# Reworking a minibinder for D,D-heptose 1,7-bisphosphate phosphatase

The target is a bacterial D,D-heptose 1,7-bisphosphate phosphatase.

Target sequence: MSKLIILDRDGVINKDSDHYIRSVAEWIPIPGSIEAIARLSRAGYSIAIATNQSGLARGYFTEETLEAMHQKMQDLLALEGGKIDCIRYCPHGPDDQCRCRKPLPGMIEQIEEALNISASSAWVVGDSLRDLQAGQAMGCNVALVKTGKGVRTMNKGEGLNNVPVFEDLATFSRFILESSQVSIQG

Starting minibinder: QSQQQQDQQELRQLLQELIRAIARYQQNPGGITADTNPKDVVMAQILRIIYFFRRVRRRRRRQQ

Predicted starting complex, target first:
Amino acid sequence: MSKLIILDRDGVINKDSDHYIRSVAEWIPIPGSIEAIARLSRAGYSIAIATNQSGLARGYFTEETLEAMHQKMQDLLALEGGKIDCIRYCPHGPDDQCRCRKPLPGMIEQIEEALNISASSAWVVGDSLRDLQAGQAMGCNVALVKTGKGVRTMNKGEGLNNVPVFEDLATFSRFILESSQVSIQG
Amino acid sequence: QSQQQQDQQELRQLLQELIRAIARYQQNPGGITADTNPKDVVMAQILRIIYFFRRVRRRRRRQQ
Repeated sequence: MSKLIILDRDGVINKDSDHYIRSVAEWIPIPGSIEAIARLSRAGYSIAIATNQSGLARGYFTEETLEAMHQKMQDLLALEGGKIDCIRYCPHGPDDQCRCRKPLPGMIEQIEEALNISASSAWVVGDSLRDLQAGQAMGCNVALVKTGKGVRTMNKGEGLNNVPVFEDLATFSRFILESSQVSIQG
Repeated sequence: QSQQQQDQQELRQLLQELIRAIARYQQNPGGITADTNPKDVVMAQILRIIYFFRRVRRRRRRQQ
């Protein structure tokens, strides 16, 4: 059975913005992220995305634009021999009383159902506390990256007990791939 | 440390995080901070604790 990694999008895969990512042109990969995902994909990991996208509720962009961003990402991954297996997004604002907006774990539940893979063995990678909280609510392993909002999240320091921290998604991916290669002696 | 001691330490940390989440909710029950509803943080922390007890119970059943 394939191992599962669940990624936040903004600040983990692509450069973050405090003013929303509103167009395909504004969706710009963080250096090393596409290669990292492709390496994990080629190594047999199932890769999913769980992303809060309240810009939809705010009217800043359309679902068609969002899908076009994700197609750009998949095209870049295909050039590296990788793919994303499942993408889930929450279109709601924080007051919309939904079940999918992180820190609630509803998107992770949707990913479990779509892929038929338990999240309890998965890694959740994010740049903010709510990403980690959503994963922890499902019994996932969680990791913080310092890209995006990650340094801000670290400086707050709250909720990070025993949470491994990585410089970026590429560094996380190397950790995962090296850990799966059990070393008998150094 | 024994497995029981590790479980007790983990539960204490989870309860402390829940208490903090409740305190933030009580201080700002209708407010949204950094695009996060404090009620959702409380709920997520409750789910985390439920998962903790399910994991402990599952381990005990495997040891029988």

Every structure and binding outcome here is a computed prediction, and none has been measured in an experiment.

## 1. R24K+Y51H

Problem: The binder's R24, in helix 1, forms a salt bridge with target E158, while its Y51, in helix 2, rests against target M138 and G139. Is R24K+Y51H likely to reinforce the interaction?

Solution: Yes, the interaction is predicted to be reinforced. K24 keeps the salt bridge, and the smaller H51 touches target G139. Binder Q13 gains contact with target N161, while in the binder's loop I32 leaves target P94 and D95, and D35 loses its salt bridge to target R58. The shorter side chains may fit better, but neither substitution can be credited alone. This design becomes the template, the base for further substitutions.

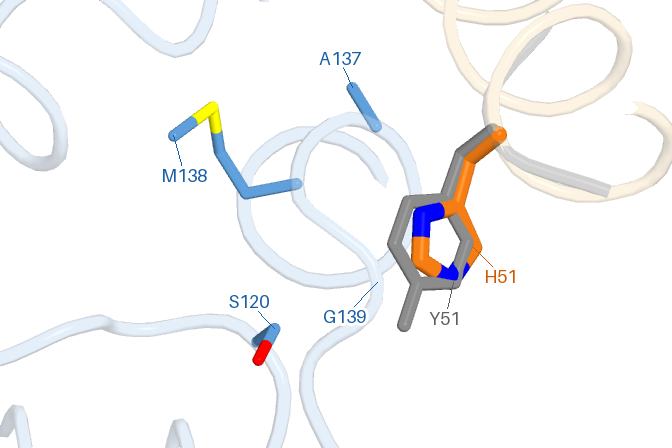
Y51H beside target A137, M138 and G139, with the old side chain in gray, the new one in orange and target residues in blue. In every panel, a dashed line is a polar contact in that particular model; the text follows the consensus of the predictions, so the two can differ.

## 2. L47Y

Problem: Binder L47, in helix 2, lies against target P105 and A137. If the budget covers only designs expected to improve binding, does L47Y qualify?

Solution: It doesn't; predicted binding goes down. Y47 keeps those contacts and adds a hydrogen bond to target R99. However, binder Q13, D35 and M43 lose their respective interactions with target N161, R101 and L104. The ring is probably too bulky for this small nonpolar patch, so reaching a new partner disturbs the fit elsewhere. The template keeps L47.

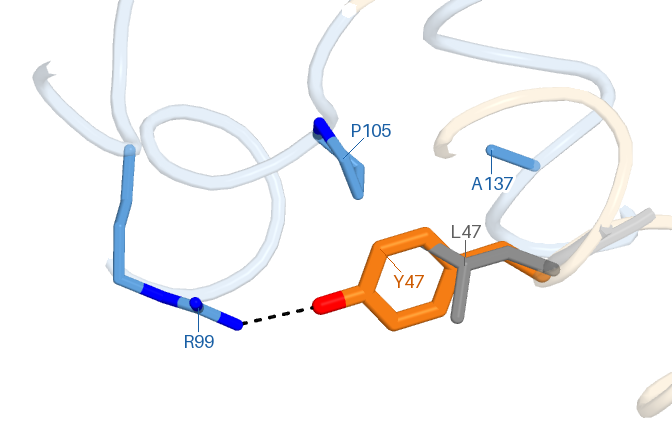
L47Y with target R99, P105 and A137.

## 3. M43L

Problem: Binder M43, in helix 2, makes a hydrophobic contact with target L104. Is the M43L design an improvement over the template?

Solution: No, it is predicted to be on par. L43 meets the same target leucine, which suggests that a flexible or a branched nonpolar side chain of about this size serves equally well. M43 stays.

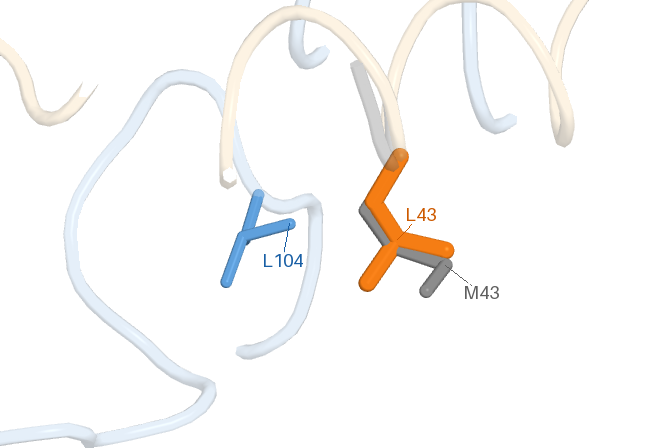
M43L next to target L104.

## 4. K39T+A44P

Problem: In the binder's helix 2, K39 grazes target Q97 and A44 sits against target P103. Does K39T+A44P weaken or strengthen the grip on the target?

Solution: It greatly weakens the predicted grip, and the template is unchanged. The binder can no longer be placed reliably, so there are no new contacts to read. Proline lacks the backbone hydrogen that a helix needs and may distort this one at the interface, although a contribution from K39T cannot be excluded.

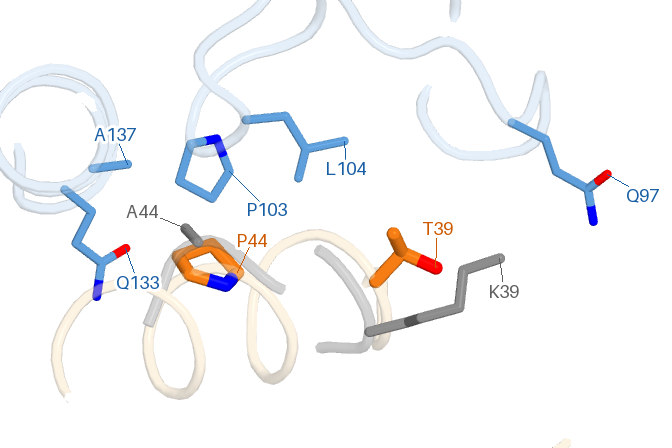
K39T+A44P with target Q97, P103, L104, Q133 and A137.

## 5. D40R

Problem: Binder D40, early in helix 2, nestles against target P103 and L104. Is the interaction likely to be reinforced by D40R?

Solution: No, it is predicted to be severely undermined, and no dependable binding arrangement emerges. Arginine both reverses the charge and lengthens the side chain. Crowding, or repulsion from nearby target R101, could be responsible. The template keeps D40.

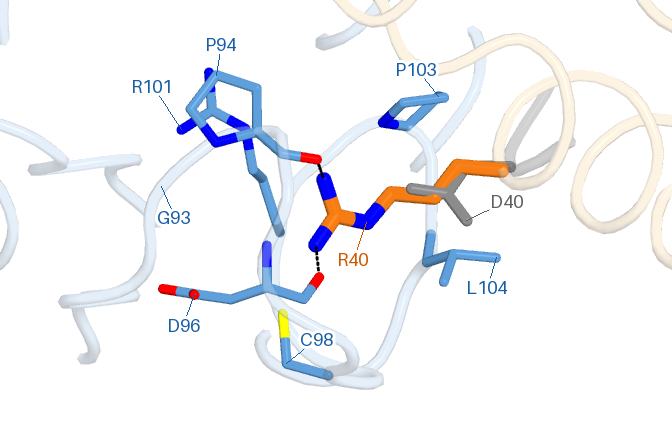
D40R among target P94, D96, R101, P103 and L104.

## 6. A34S

Problem: Binder A34, in the loop, has only a glancing contact with target P94. Does A34S earn a place on a budget reserved for better predicted binders?

Solution: It doesn't; computed binding is flat. S34 remains at the fringe of target P94, and binder Q13 slips away from target N161. The added hydroxyl apparently finds no useful partner, and A34 stays.

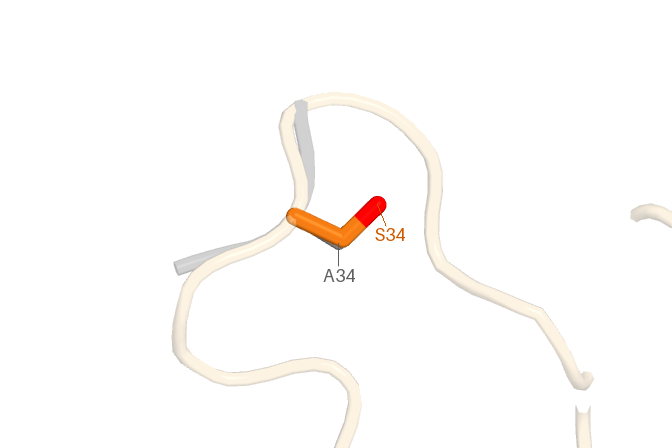
A34S, with no target residue near enough to draw.

## 7. L47I

Problem: Binder L47 covers target P105 and A137, and isoleucine offers the same size with different branching. Is L47I an improvement over the template?

Solution: No, the two are modelled as about equal. I47 holds target P105 but gives up A137, which binder R48 now touches. R48 loses its hydrogen bond to target Q136, and binder Q13 and H51 part from target N161 and G139, respectively. The patch seems to accommodate a medium aliphatic side chain more readily than tyrosine. L47 is retained.

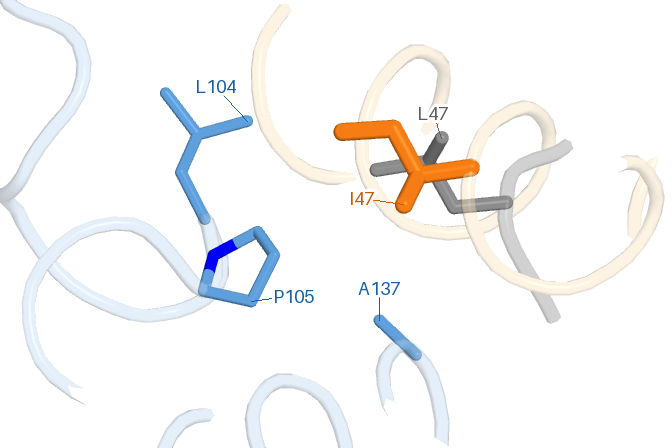
L47I with target L104, P105 and A137.

## 8. D40G

Problem: D40G removes the binder side chain that lies against target P103 and L104. Does that loosen or tighten the grip?

Solution: It loosens the predicted grip drastically, leaving the binder's position uncertain. Since glycine fails as arginine does, bulk and positive charge cannot be the whole explanation. Aspartate itself probably contributes through its fit, its charge or its support for the start of helix 2. D40 stays.

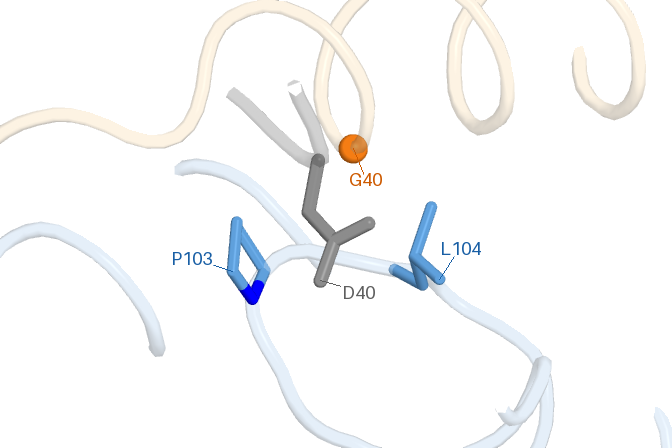
D40G beside target P103 and L104.

## 9. L14I

Problem: Binder L14, in helix 1, makes no consistent contact with the target. Is L14I likely to reinforce the interaction?

Solution: Yes, the prediction is a stronger interaction, and this design becomes the template. I14 has no lasting target contact either, and binder R48 loses its hydrogen bond to target Q136, so the contacts do not explain the gain. A change in the binder's internal packing is one possibility.

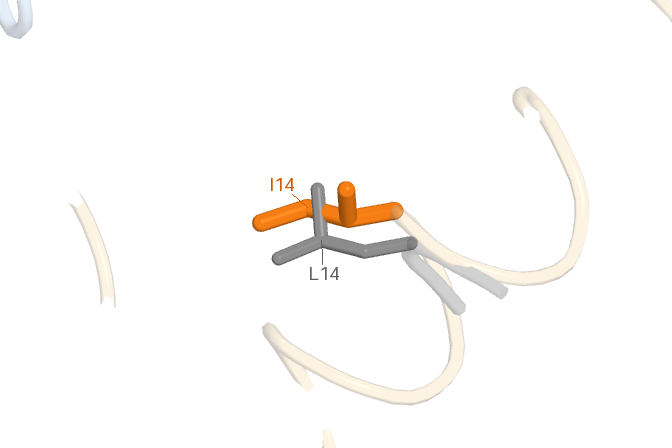
L14I, with no target residue close enough to show.

## 10. Q13H+D40W

Problem: Binder Q13, in helix 1, touches target N161, and binder D40 touches target P103 and L104. With funds only for an expected gain in binding, does Q13H+D40W qualify?

Solution: It doesn't; predicted binding falls sharply, and neither substitution is kept. H13 stays against target N161 and adds a hydrogen bond to it, while W40 still meets target P103 and L104. In the binder's loop, however, D35 loses its backbone hydrogen bond to target R101, and T36 its hydrogen bond to target R130. The large ring may displace that loop. The substitutions are not separated here, but D40R and D40G make loss of the aspartate the likelier cause.

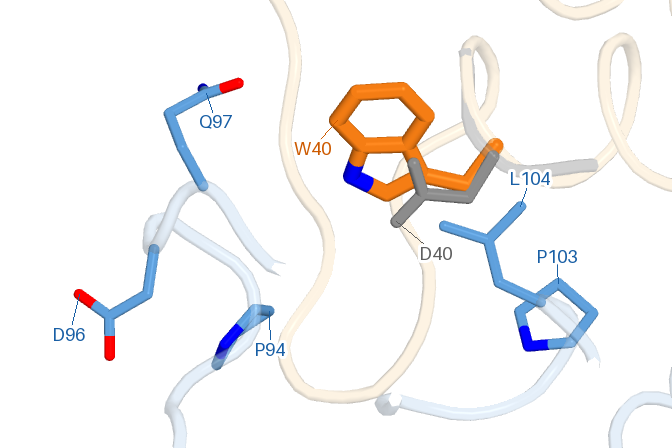
D40W with target P94, D96, Q97, P103 and L104.

## 11. D35G

Problem: Binder D35, in the loop, makes a backbone hydrogen bond to target R101 and a salt bridge with target R130. Does D35G improve on the template?

Solution: No, predicted binding is on par. G35 forms backbone hydrogen bonds to both arginines, and binder I32 regains target P94. These contacts may offset the missing salt bridge, suggesting that the backbone can do much of the work here. The template keeps D35.

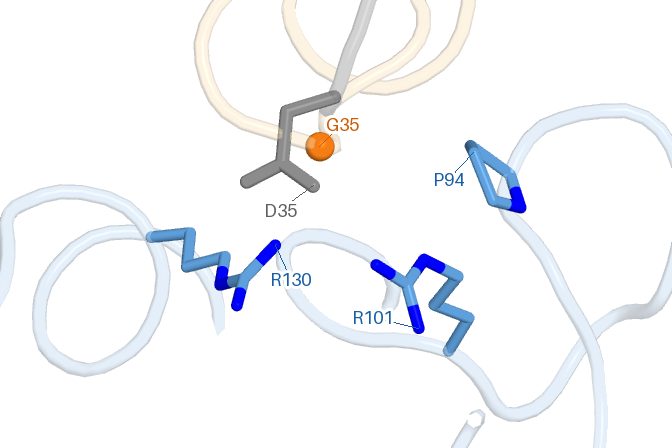
D35G with target P94, R101 and R130.

## 12. A23R

Problem: Binder A23, in helix 1, has no regular partner on the target. Does A23R weaken or strengthen the grip?

Solution: Neither; the modelled grip is essentially unchanged. Despite its reach and charge, R23 finds no regular partner either, presumably because it points away from the interface. It is not carried forward.

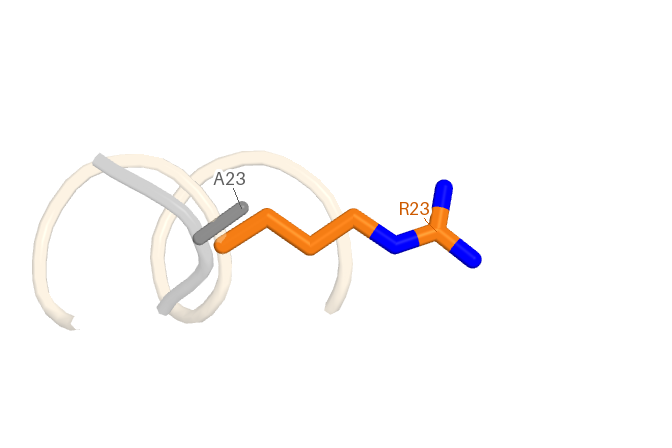
A23R, with no target residue within drawing range.

## 13. A34D

Problem: Binder A34 only brushes target P94 from the loop. Is the interaction likely to be reinforced by the negative charge of A34D?

Solution: No, it is predicted to be left as it is. D34 gains a salt bridge with target K156 and a backbone hydrogen bond to target R130. Binder I32 returns to target P94 and D95, and binder D35 pairs with target R58 again. The cost of shedding water or rearranging the loop may cancel these additions. A34 stays.

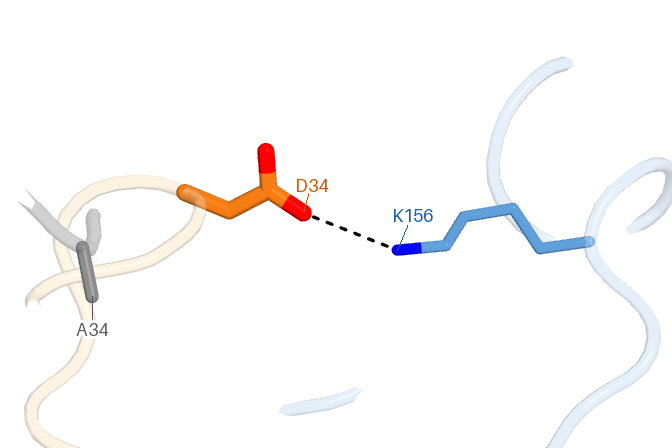
A34D and target K156, with the old binder laid onto the new pose.

## 14. Q5E

Problem: Binder Q5, near the start of helix 1, has no persistent contact with the target. Does Q5E qualify for a budget limited to predicted improvements?

Solution: It doesn't; expected binding is level. E5 likewise fails to engage the target, so its charge probably has little to act on. The template keeps Q5.

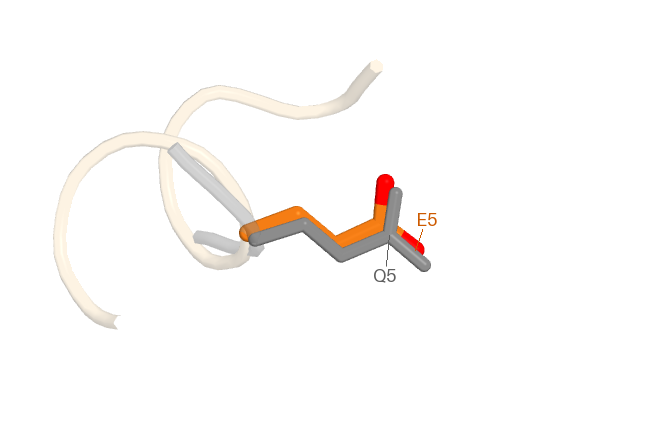
Q5E, with no target residue near enough to appear.

## 15. T33E

Problem: Binder T33 sits in the loop without a stable target contact. Is the T33E design a step up from the template?

Solution: No, the prediction puts them level. E33 makes no stable contact itself, although binder I32 picks up target P94 and D95, and binder D35 bridges to target R58. The same contacts appear with A34D, also without benefit, so they seem optional. T33 stays.

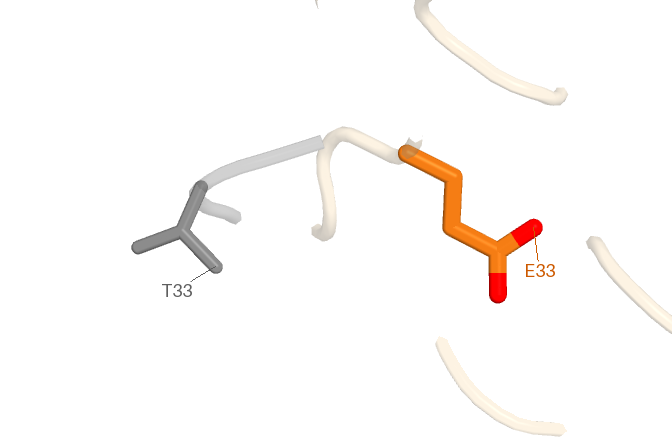
T33E, with the old binder laid onto the new pose and no target residue close enough to draw.

## 16. D35G+N37A

Problem: In the binder's loop, D35 bonds to target R101 through the backbone and pairs with target R130, while N37 skims target P94. What does D35G+N37A do to the grip?

Solution: It leaves the computed grip much the same. As with D35G alone, G35 makes backbone hydrogen bonds to both arginines, and binder I32 meets target P94. A37 still only skims that proline. Neither original side chain appears essential, but without a gain the template stands.

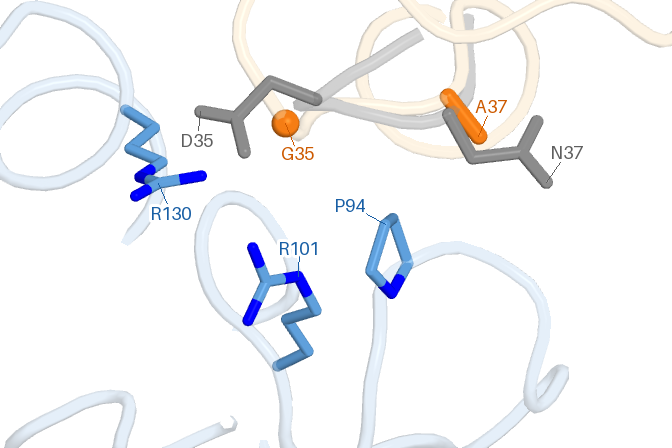
D35G+N37A with target P94, R101 and R130.

## 17. E17I

Problem: Binder E17, in helix 1, makes faint contact with target G159. Is E17I likely to reinforce the interaction?

Solution: No, the predicted interaction is badly undermined. The binder shifts, I17 settles against target K72 and L76, and binder K24 loses its salt bridge with target E158. An exposed hydrophobic side chain may favor a different, poorer placement that glutamate discourages. E17 is retained.

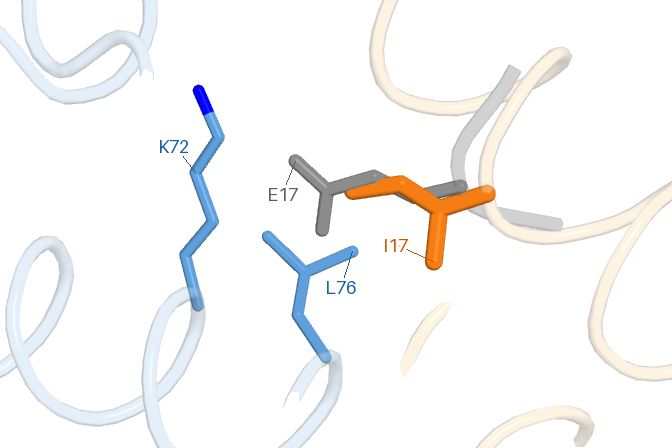
E17I with target K72 and L76, the old binder laid onto the new pose.

## 18. H51Q

Problem: In the current template, H51 of helix 2 donates a hydrogen bond to the backbone of target A137 and lies against target M138 and G139. If only a predicted gain justifies the expense, does H51Q qualify?

Solution: It doesn't; modelled binding is flat. Q51 keeps the contacts with target M138 and G139 without the hydrogen bond, which suggests that this bond adds little. H51 stays.

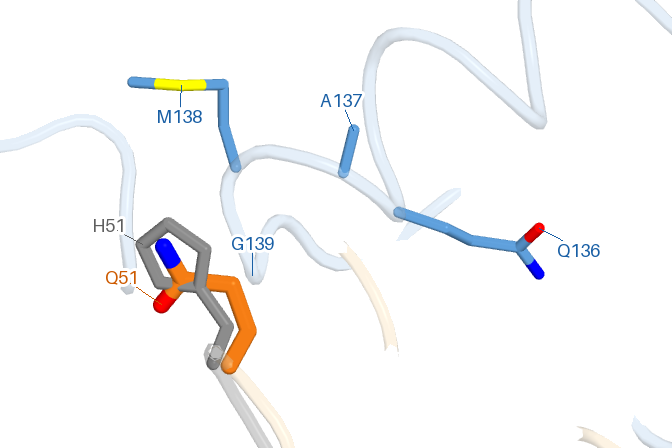
H51Q with target Q136, A137, M138 and G139.

## The resulting design and what the target wants

The best design overall is R24K+Y51H+L14I, which is predicted to bind better than the starting minibinder and has a confidently modelled interface.

Final sequence: QSQQQQDQQELRQILQELIRAIAKYQQNPGGITADTNPKDVVMAQILRIIHFFRRVRRRRRRQQ

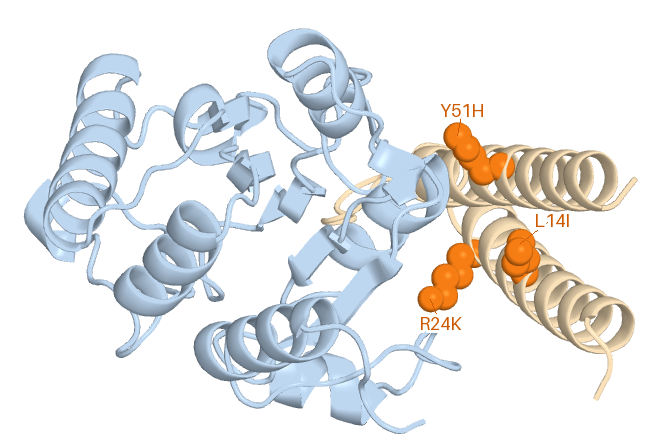
The whole final complex, with the target in pale blue, the binder in pale orange and the side chains that differ from the start as orange spheres.

The predictions favor a binder whose helix 2 lies across target P103, L104 and P105 and continues along target Q136 to G139. On that helix they favor aspartate at 40, a medium nonpolar side chain at 43, and leucine or isoleucine at 47. Binder A44 and R48 add contacts with target P103 and Q136, respectively, and either histidine or glutamine suits position 51.

The binder's loop holds target R101 and R130 through positions 35 and 36, with glycine sufficient at 35 and threonine supplying a hydrogen bond at 36. In helix 1, the favored design has Q13 against target N161, R20 and the positively charged K24 at target E158, isoleucine at 14 and glutamate at 17.

The predictions argue against replacing binder D40, placing tyrosine at 47, placing isoleucine at 17, or introducing K39T+A44P with its helical proline. Extra charges at binder positions 5, 23, 33 and 34 bring no predicted advantage, even where they create new contacts.